Designing a nanobody against a putative transcriptional regulator

The target was a putative transcriptional regulator from Gammaproteobacteria, possibly just one domain of it. The site was a largely hydrophobic helix face and its neighbouring loops. All structures and binding effects here, however plausible, were computed rather than measured.

Target sequence: MDLGQRVARVKQQNIALKPKEFQLLLLLVQNQGRVFHRDELLNKIWGYEAFPSTRTVDNHILHLRQKLPSLNIETHRGVGYRLREEQK

Starting nanobody: QVQLQESGGGLVQAGGSLRLSCAASGNIGSILIMGWYRQAPGKERELVAGITNDGTTEYADSVKGRFTISRDNAKNTVYLQMNSLKPEDTAVYYCAVLVIRGGGRRLFYTYWGQGTQVTVSS

Modelled complex:
């Protein structure tokens, strides 16, 4: 079964970010090299009007990784995420 | 390597306008995202605006309605039109880009400009 390959090829041809994915990416870029706590990301991106959980953060990180597979987003277990500096 | 050159900063009176430009050059590949960030003295760097290659935009709440981001994909250039400027907008403004390159392999890299000063006097 090659369903996973078909999804990956479609994503490579159409890199479209949903608004919260874009906001999350822009925040990670803002402070590259900084570890953002999941609660911090939740607060900065979603605020408290919707009361989403930190699972929402994890799901958006997953979607960013799927859409931008070589982008170096690190998981810091029990803490959060950081985008490593990759300036060349 | 990718080089970013910001321009258009300067000194302006409150209520005035400035247009920032940032041109990308070098071994660019394709630019997925271009954006503007700013840092005032004693404050953390913050997002001002970002734009994707398909035209989706995001703005900081503090600049919505006053600032407009745009890009010219043929020139690999991003612009920030800043209207109704306030002293609170005083900061160094940085251009940032997320590029895709590597031919058949899609590799993602971020690059930053050196910054351009915007000073808004009251």

Each mutant was made from the running best, initially this nanobody, and compared with it. Substituted residues always belong to the binder.

1. G50M/R101F/F108Q/Y111S replaced CDR3's Phe108, which lay against target Ile15, Leu68, Ser70 and Leu71; the other three positions made little contact. Bearing these substitutions, the binder was predicted to bind less strongly. It could not be placed reliably, so no new contacts explained the loss.

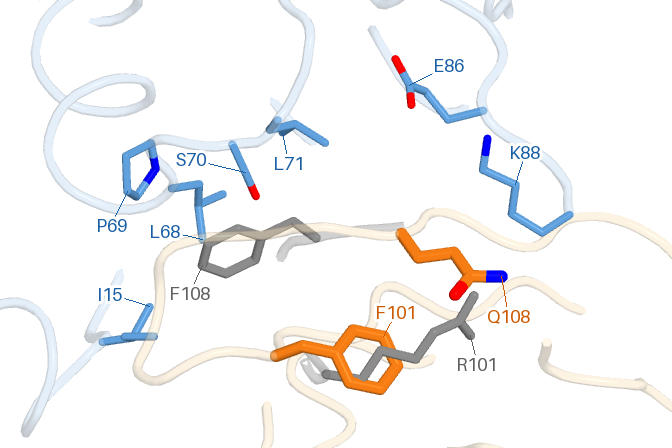
F108Q and R101F overlaid on the earlier pose near target Ile15, Leu71 and Glu86, with old side chains gray, new ones orange and target residues blue. The close-ups each come from a single predicted structure, whose polar contacts are dashed; the description keeps to bonds found in a majority of the models.

2. I51S/F108Y added a hydroxyl to that same ring and shortened CDR2's Ile51, which grazed target Phe22. The pair seemed to hurt predicted binding. Its pose was uncertain, but position 51 usually faces a nanobody's core, so serine may have loosened CDR2.

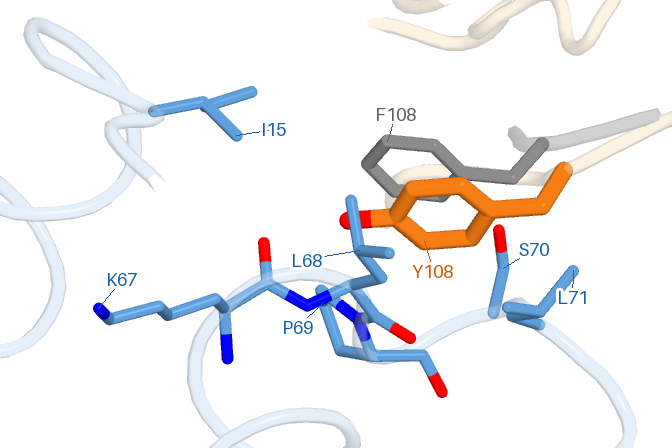
F108Y overlaid on the earlier pose near target Ile15, Leu68 and Leu71.

3. I33R/R101K/L107F/Y109N altered three peripheral CDR3 residues and CDR1's Ile33, which rested on target Phe22 and Leu25. The set was expected to lower affinity sharply. No dependable pose emerged; arginine's charge plausibly clashed with that greasy patch.

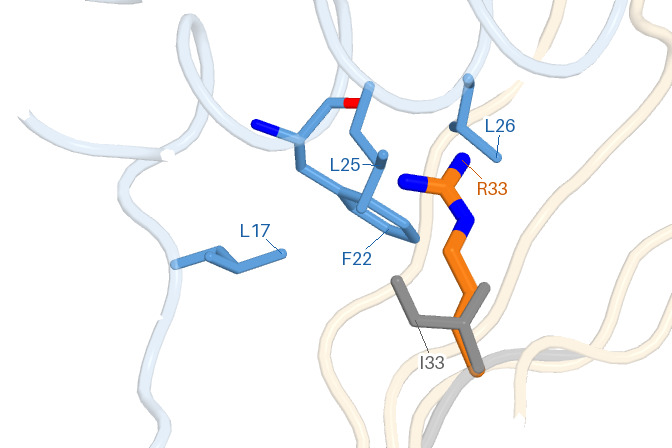
I33R overlaid on the earlier pose near target Phe22 and Leu25.

4. T52N/I100M/L107K/T110H changed Thr52, against target Phe22, and Thr110, hydrogen-bonded to target Gln32, plus two marginal contacts. This binder was predicted to bind far less strongly. Its placement was unresolved, and no single substitution could be blamed.

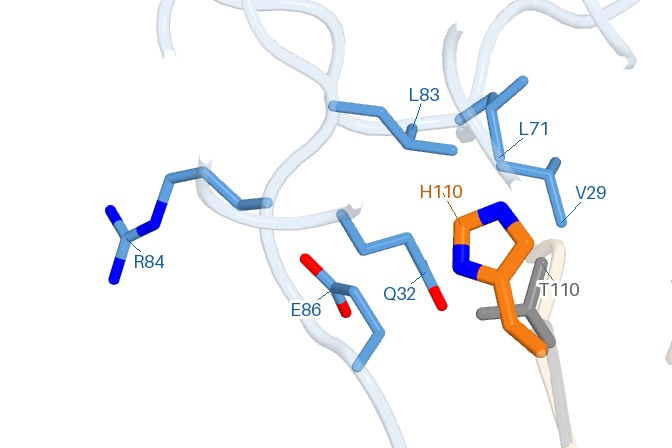
T110H overlaid on the earlier pose near target Gln32 and Leu83.

5. I33F/N53D/T56N/F108R changed the hydrophobic contacts Ile33 and Phe108 together, along with two outlying CDR2 residues. It seemed to hurt modelled binding badly. Without a reliable pose, crowding of target Phe22 by the larger Phe33 was only a guess.

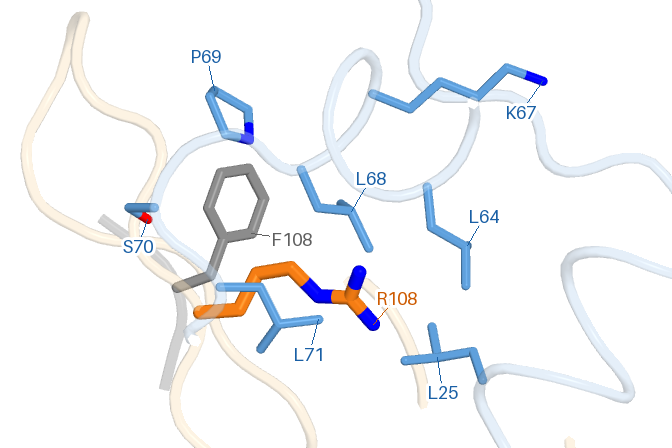
F108R overlaid on the earlier pose near target Leu68, Ser70 and Leu71.

6. T52L/D54G changed CDR2, where Thr52 met target Phe22 and Asp54 brushed target Ala16. The pair was expected to raise affinity, and became the running best. Leu52 reached both Leu17 and Phe22 of the target, while Gly54 skimmed target Asn14. Leucine probably covered this nonpolar patch better than threonine, though glycine may also have relaxed the loop.

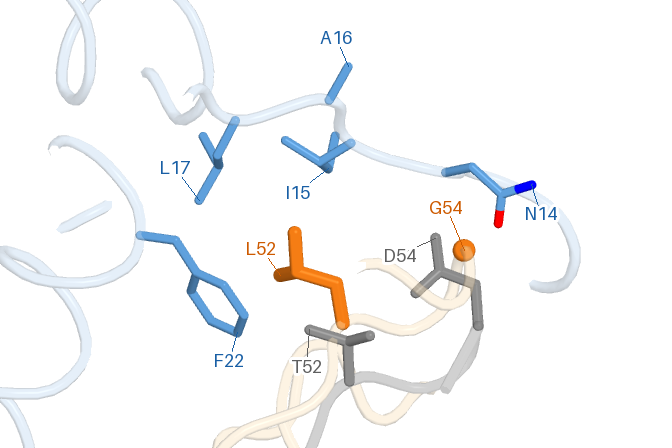
T52L and D54G beside target Asn14, Leu17 and Phe22.

7. T56S/F108K replaced Thr56, at the edge of that patch, and Phe108, now against target Leu68, Ser70 and Leu71. Bearing both, the binder was predicted to bind less strongly. No trustworthy pose resulted; lost hydrophobic contact may have gone uncompensated in this background.

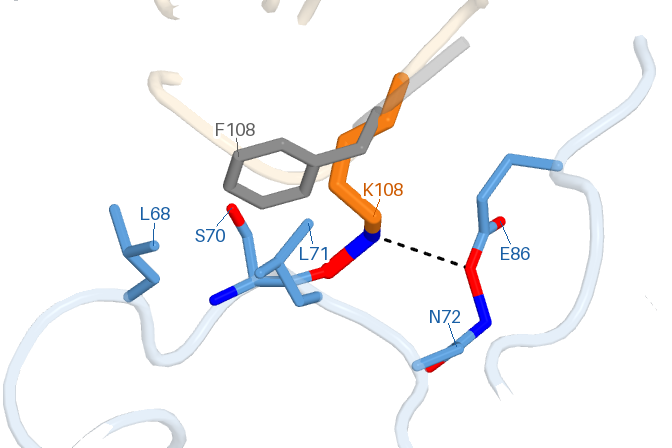
F108K near target Leu68, Ser70 and Leu71.

8. N53T/T57M/F108I/Y109K again changed Phe108, along with Tyr109, against target Glu86, and Asn53, hydrogen-bonded to the target's Gln13 backbone. The set seemed binding-neutral in the prediction. Ile108 stayed on target Ser70 and Leu71, and Lys109 formed a salt bridge with target Glu85, but Thr53 lacked the hydrogen bond. Gains and losses perhaps cancelled, and the mutant was not kept.

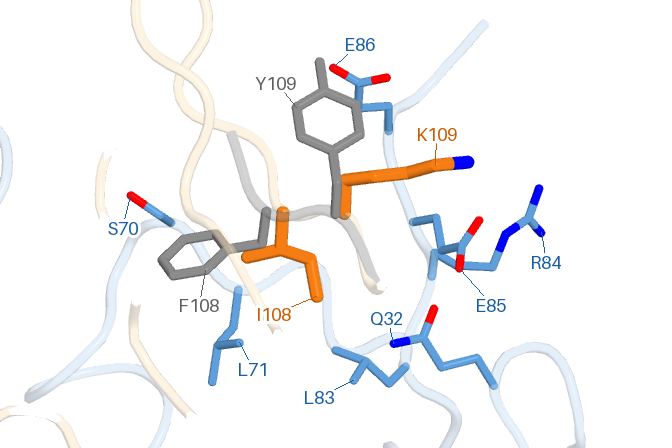
F108I and Y109K beside target Ser70, Leu71, Glu85 and Glu86.

9. G50P/G54Y/T57I/R106K altered three lightly touching CDR2 residues and Arg106, which leaned on target Gln13. It was expected to lower affinity greatly. The pose was indeterminate, but replacing two glycines, one with proline, could have strained the backbone.

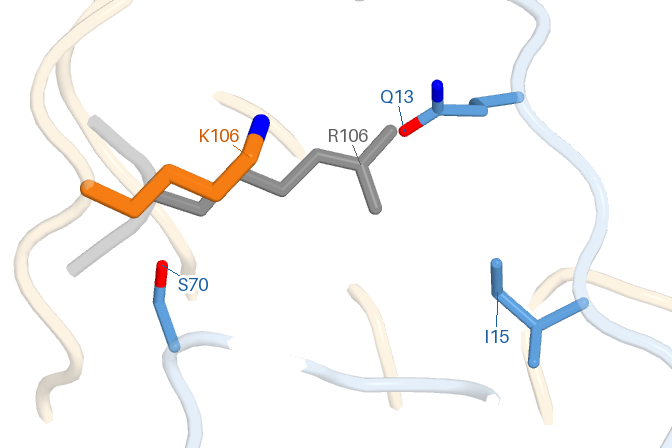
R106K overlaid on the earlier pose near target Gln13, Ile15 and Ser70.

10. T56S/T57S/E58Q/F108Q trimmed two threonines near target Phe22, replaced Phe108, and neutralized Glu58, which touched target Pro19, Phe22 and Gln23. This binder was predicted to bind more strongly and became the running best. Gln58 kept those contacts, including a hydrogen bond to Gln23. Gln108 lay against target Leu71 and Leu83 and hydrogen-bonded to the target backbone at Asn72 and Arg84. An amide suits exposed backbone and may have helped, although F108Q had also appeared in unsuccessful mutant 1, with different partners.

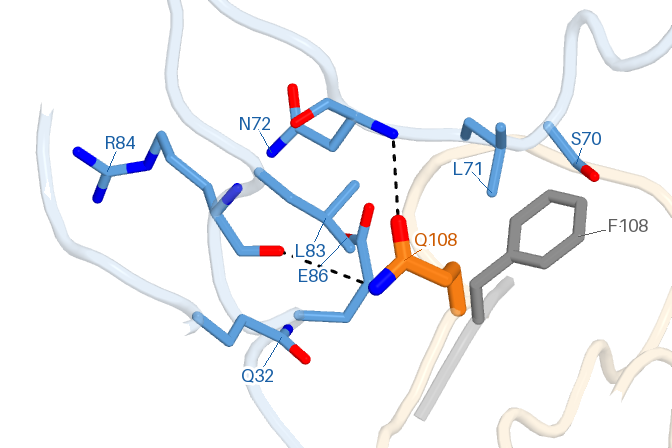
F108Q beside target Leu71, Asn72, Leu83 and Arg84.

11. L107A/Y109G shrank Leu107, which grazed target Glu86, and Tyr109, which rested on it. Modelled binding seemed about unchanged, so the running best stayed. Both positions lost contact, while binder Arg101 gained a salt bridge to Glu86, possibly compensating.

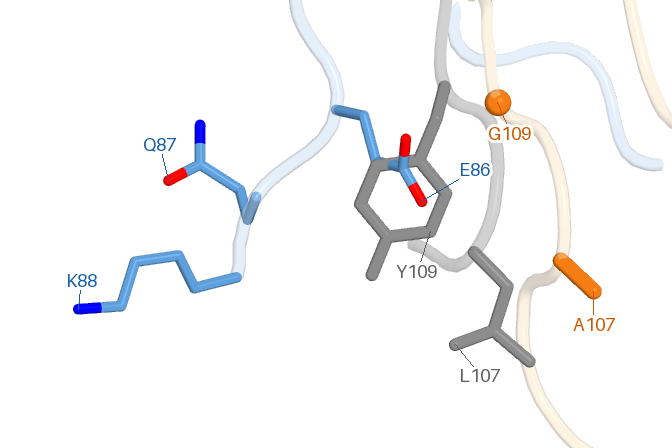
L107A and Y109G near target Glu86, Gln87 and Lys88.

12. L52F/G54D/R105K/R106N replaced Leu52, on target Leu17 and Phe22, and three residues with only glancing contacts. It was expected to lower affinity steeply. No pose was secure; a rigid ring may have fitted the patch less well than leucine.

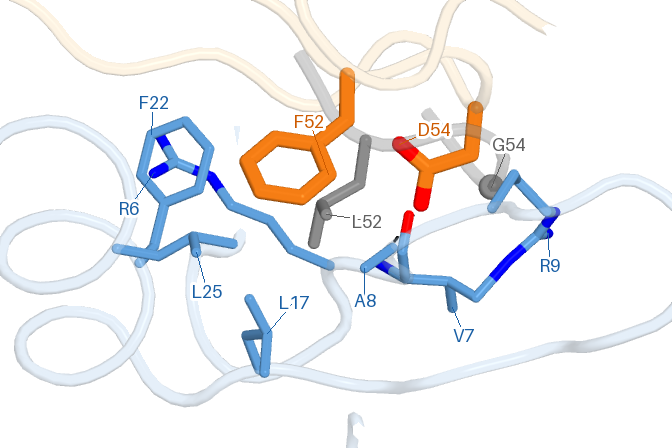
L52F and G54D overlaid on the earlier pose near target Leu17 and Phe22.

13. S57K/L98I/I100Y/G103Y included CDR3's Leu98, on target Leu71, and Ile100, on target Ser70. With these substitutions, the binder was predicted to bind much less strongly. Ile98 met target Val29 instead, Tyr100 touched target Leu68 and Ser70, and the other two made little or no contact. These shifts did not clearly explain so large a loss.

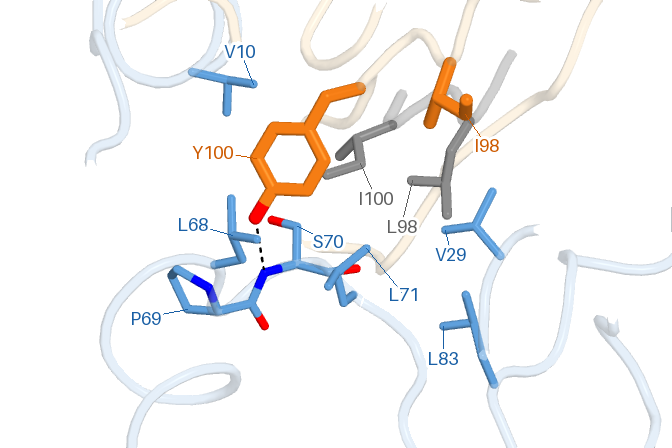
I100Y and L98I beside target Val29, Leu68, Ser70 and Leu71.

14. G50L/S57Y/R106K/Y109T changed Tyr109, on target Glu86, and three light contacts, including Gly50 near target Phe22 and Leu26. It seemed to hurt computed binding severely. The binder could not be positioned with confidence. Every mutant replacing Gly50 had fared worse, suggesting little room there, though none isolated that position.

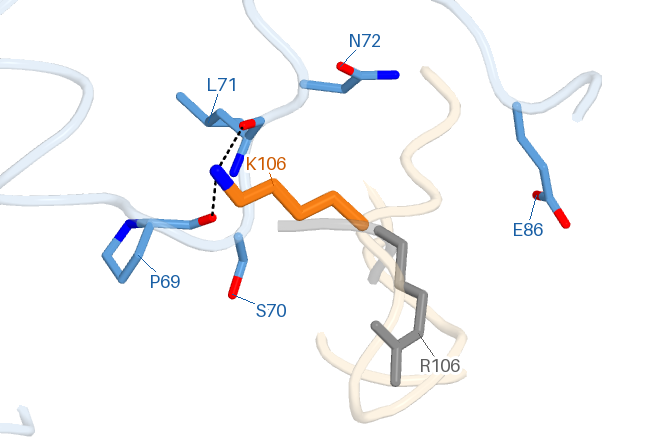
R106K near target Ser70, Leu71 and Glu86.

15. Q58E/G102S/Q108K/T110I restored Glu58 and replaced the noncontacting Gly102, the backbone-binding Gln108, and Thr110, hydrogen-bonded to target Gln32. The set was expected to raise affinity greatly, and became the running best. Ile110 nestled against target Gln32 and Leu83, Lys108 lay along target Glu85, Glu58 kept the same partners, and Ser102 stayed clear. The backbones of binder Arg101, Arg106 and Leu107 gained hydrogen bonds to target Gln87. CDR3 had apparently settled along the target's C-terminal tail, which might explain why Lys108 was accommodated here despite the loss in mutant 7.

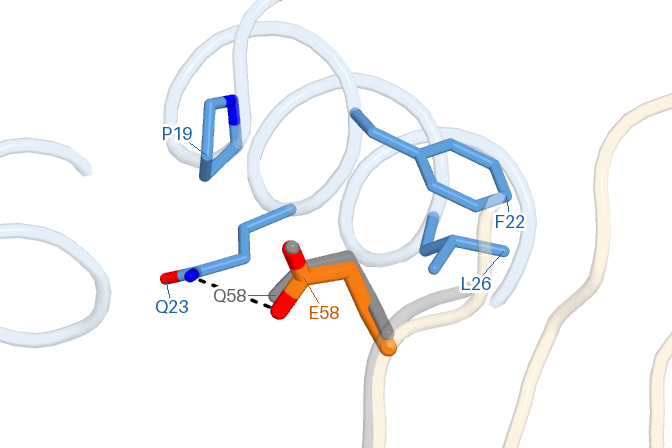
Q58E beside target Pro19, Phe22, Gln23 and Leu26.

16. L52Y/S56L/L98I/Y109R changed the hydrophobic contacts Leu52 and Leu98, as well as Tyr109, which now touched target Leu71 and the tail and hydrogen-bonded to the target backbone at Asn72, Arg84 and Glu85. This binder was predicted to bind far less strongly. No reliable pose remained; losing the newly embedded tyrosine was a plausible contributor.

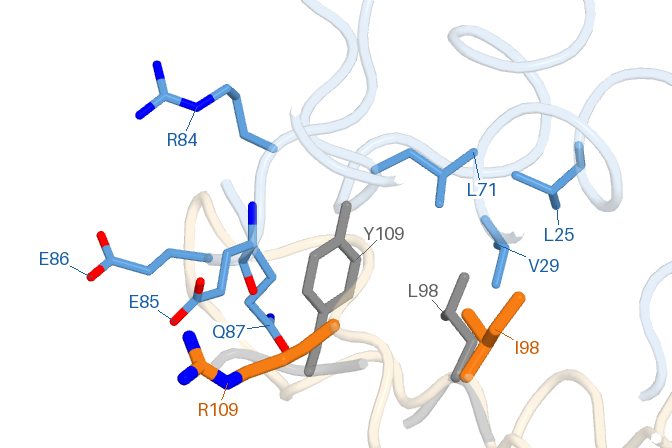
Y109R and L98I overlaid on the earlier pose near target Leu71, Arg84 and Glu85.

17. I33L/I51L/R106L/L107I changed Ile33, on target Phe22 and Leu25, the marginal Ile51, and two residues backbone-paired with target Gln87. It seemed to hurt predicted binding heavily. Leu33 traded target Leu25 for Leu26, and the Gln87 hydrogen bonds from binder positions 101, 106 and 107 disappeared. Side-chain shape probably mattered both on the helix and in holding CDR3's backbone in place.

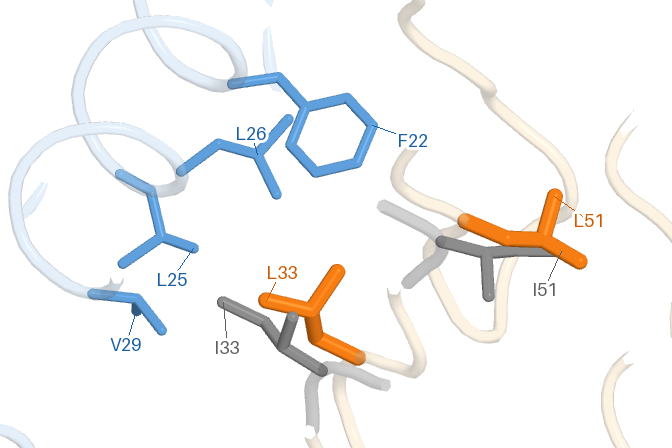
I33L and I51L beside target Phe22, Leu25 and Leu26.

18. I51S/L52Y/N53H/L107I revisited Ile51, Leu52 and Leu107 and replaced Asn53, hydrogen-bonded to the target backbone at Gln13 and Ile15. It was expected to lower affinity drastically. The pose was uncertain, but the result again suggested that aromatic residues at position 52 were too bulky.

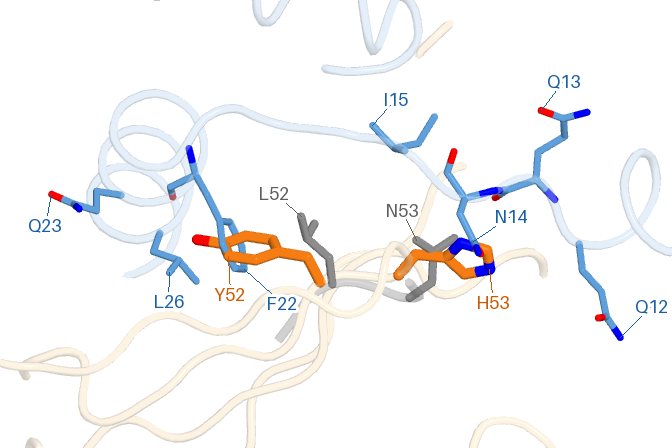
L52Y and N53H overlaid on the earlier pose near target Gln13, Ile15 and Phe22.

The overall best was mutant 15, carrying T52L/D54G/T56S/T57S/G102S/F108K/T110I relative to the start. It had a confidently modelled interface and was predicted to bind far better than the starting nanobody.

Final sequence: QVQLQESGGGLVQAGGSLRLSCAASGNIGSILIMGWYRQAPGKERELVAGILNGGSSEYADSVKGRFTISRDNAKNTVYLQMNSLKPEDTAVYYCAVLVIRSGGRRLKYIYWGQGTQVTVSS

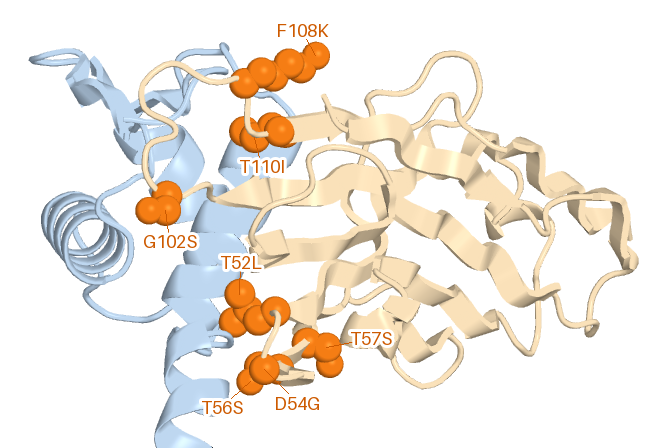
The final complex, with the target pale blue, the binder pale orange and side chains that differ from the start as orange spheres.

On the target's helix and adjoining loop, the predictions favored aliphatic side chains around Phe22: binder Ile33 reaching target Leu25, and binder Leu52 reaching target Leu17. Polar binder residues edged this patch, with Asn53 bonding to backbone and glutamate or glutamine at 58 bonding to target Gln23. Framework Tyr37, Arg45, Leu47 and Trp112, never varied, covered target Leu26, Val29 and Gln30.

In CDR3, they favored Leu98 on target Leu71, a hydrophobic Ile110 on target Leu83, and Tyr109 providing both a ring and hydrogen bonds, with the loop backbone paired to the target's tail. Position 108 accepted hydrophobic, polar or charged residues depending on its neighbours. The predictions disfavored replacing Gly50, Ile33, Ile51 or Leu98, putting aromatics at 52, and disturbing the tail pairing. Because every mutant combined substitutions, these single-position preferences remain inferences.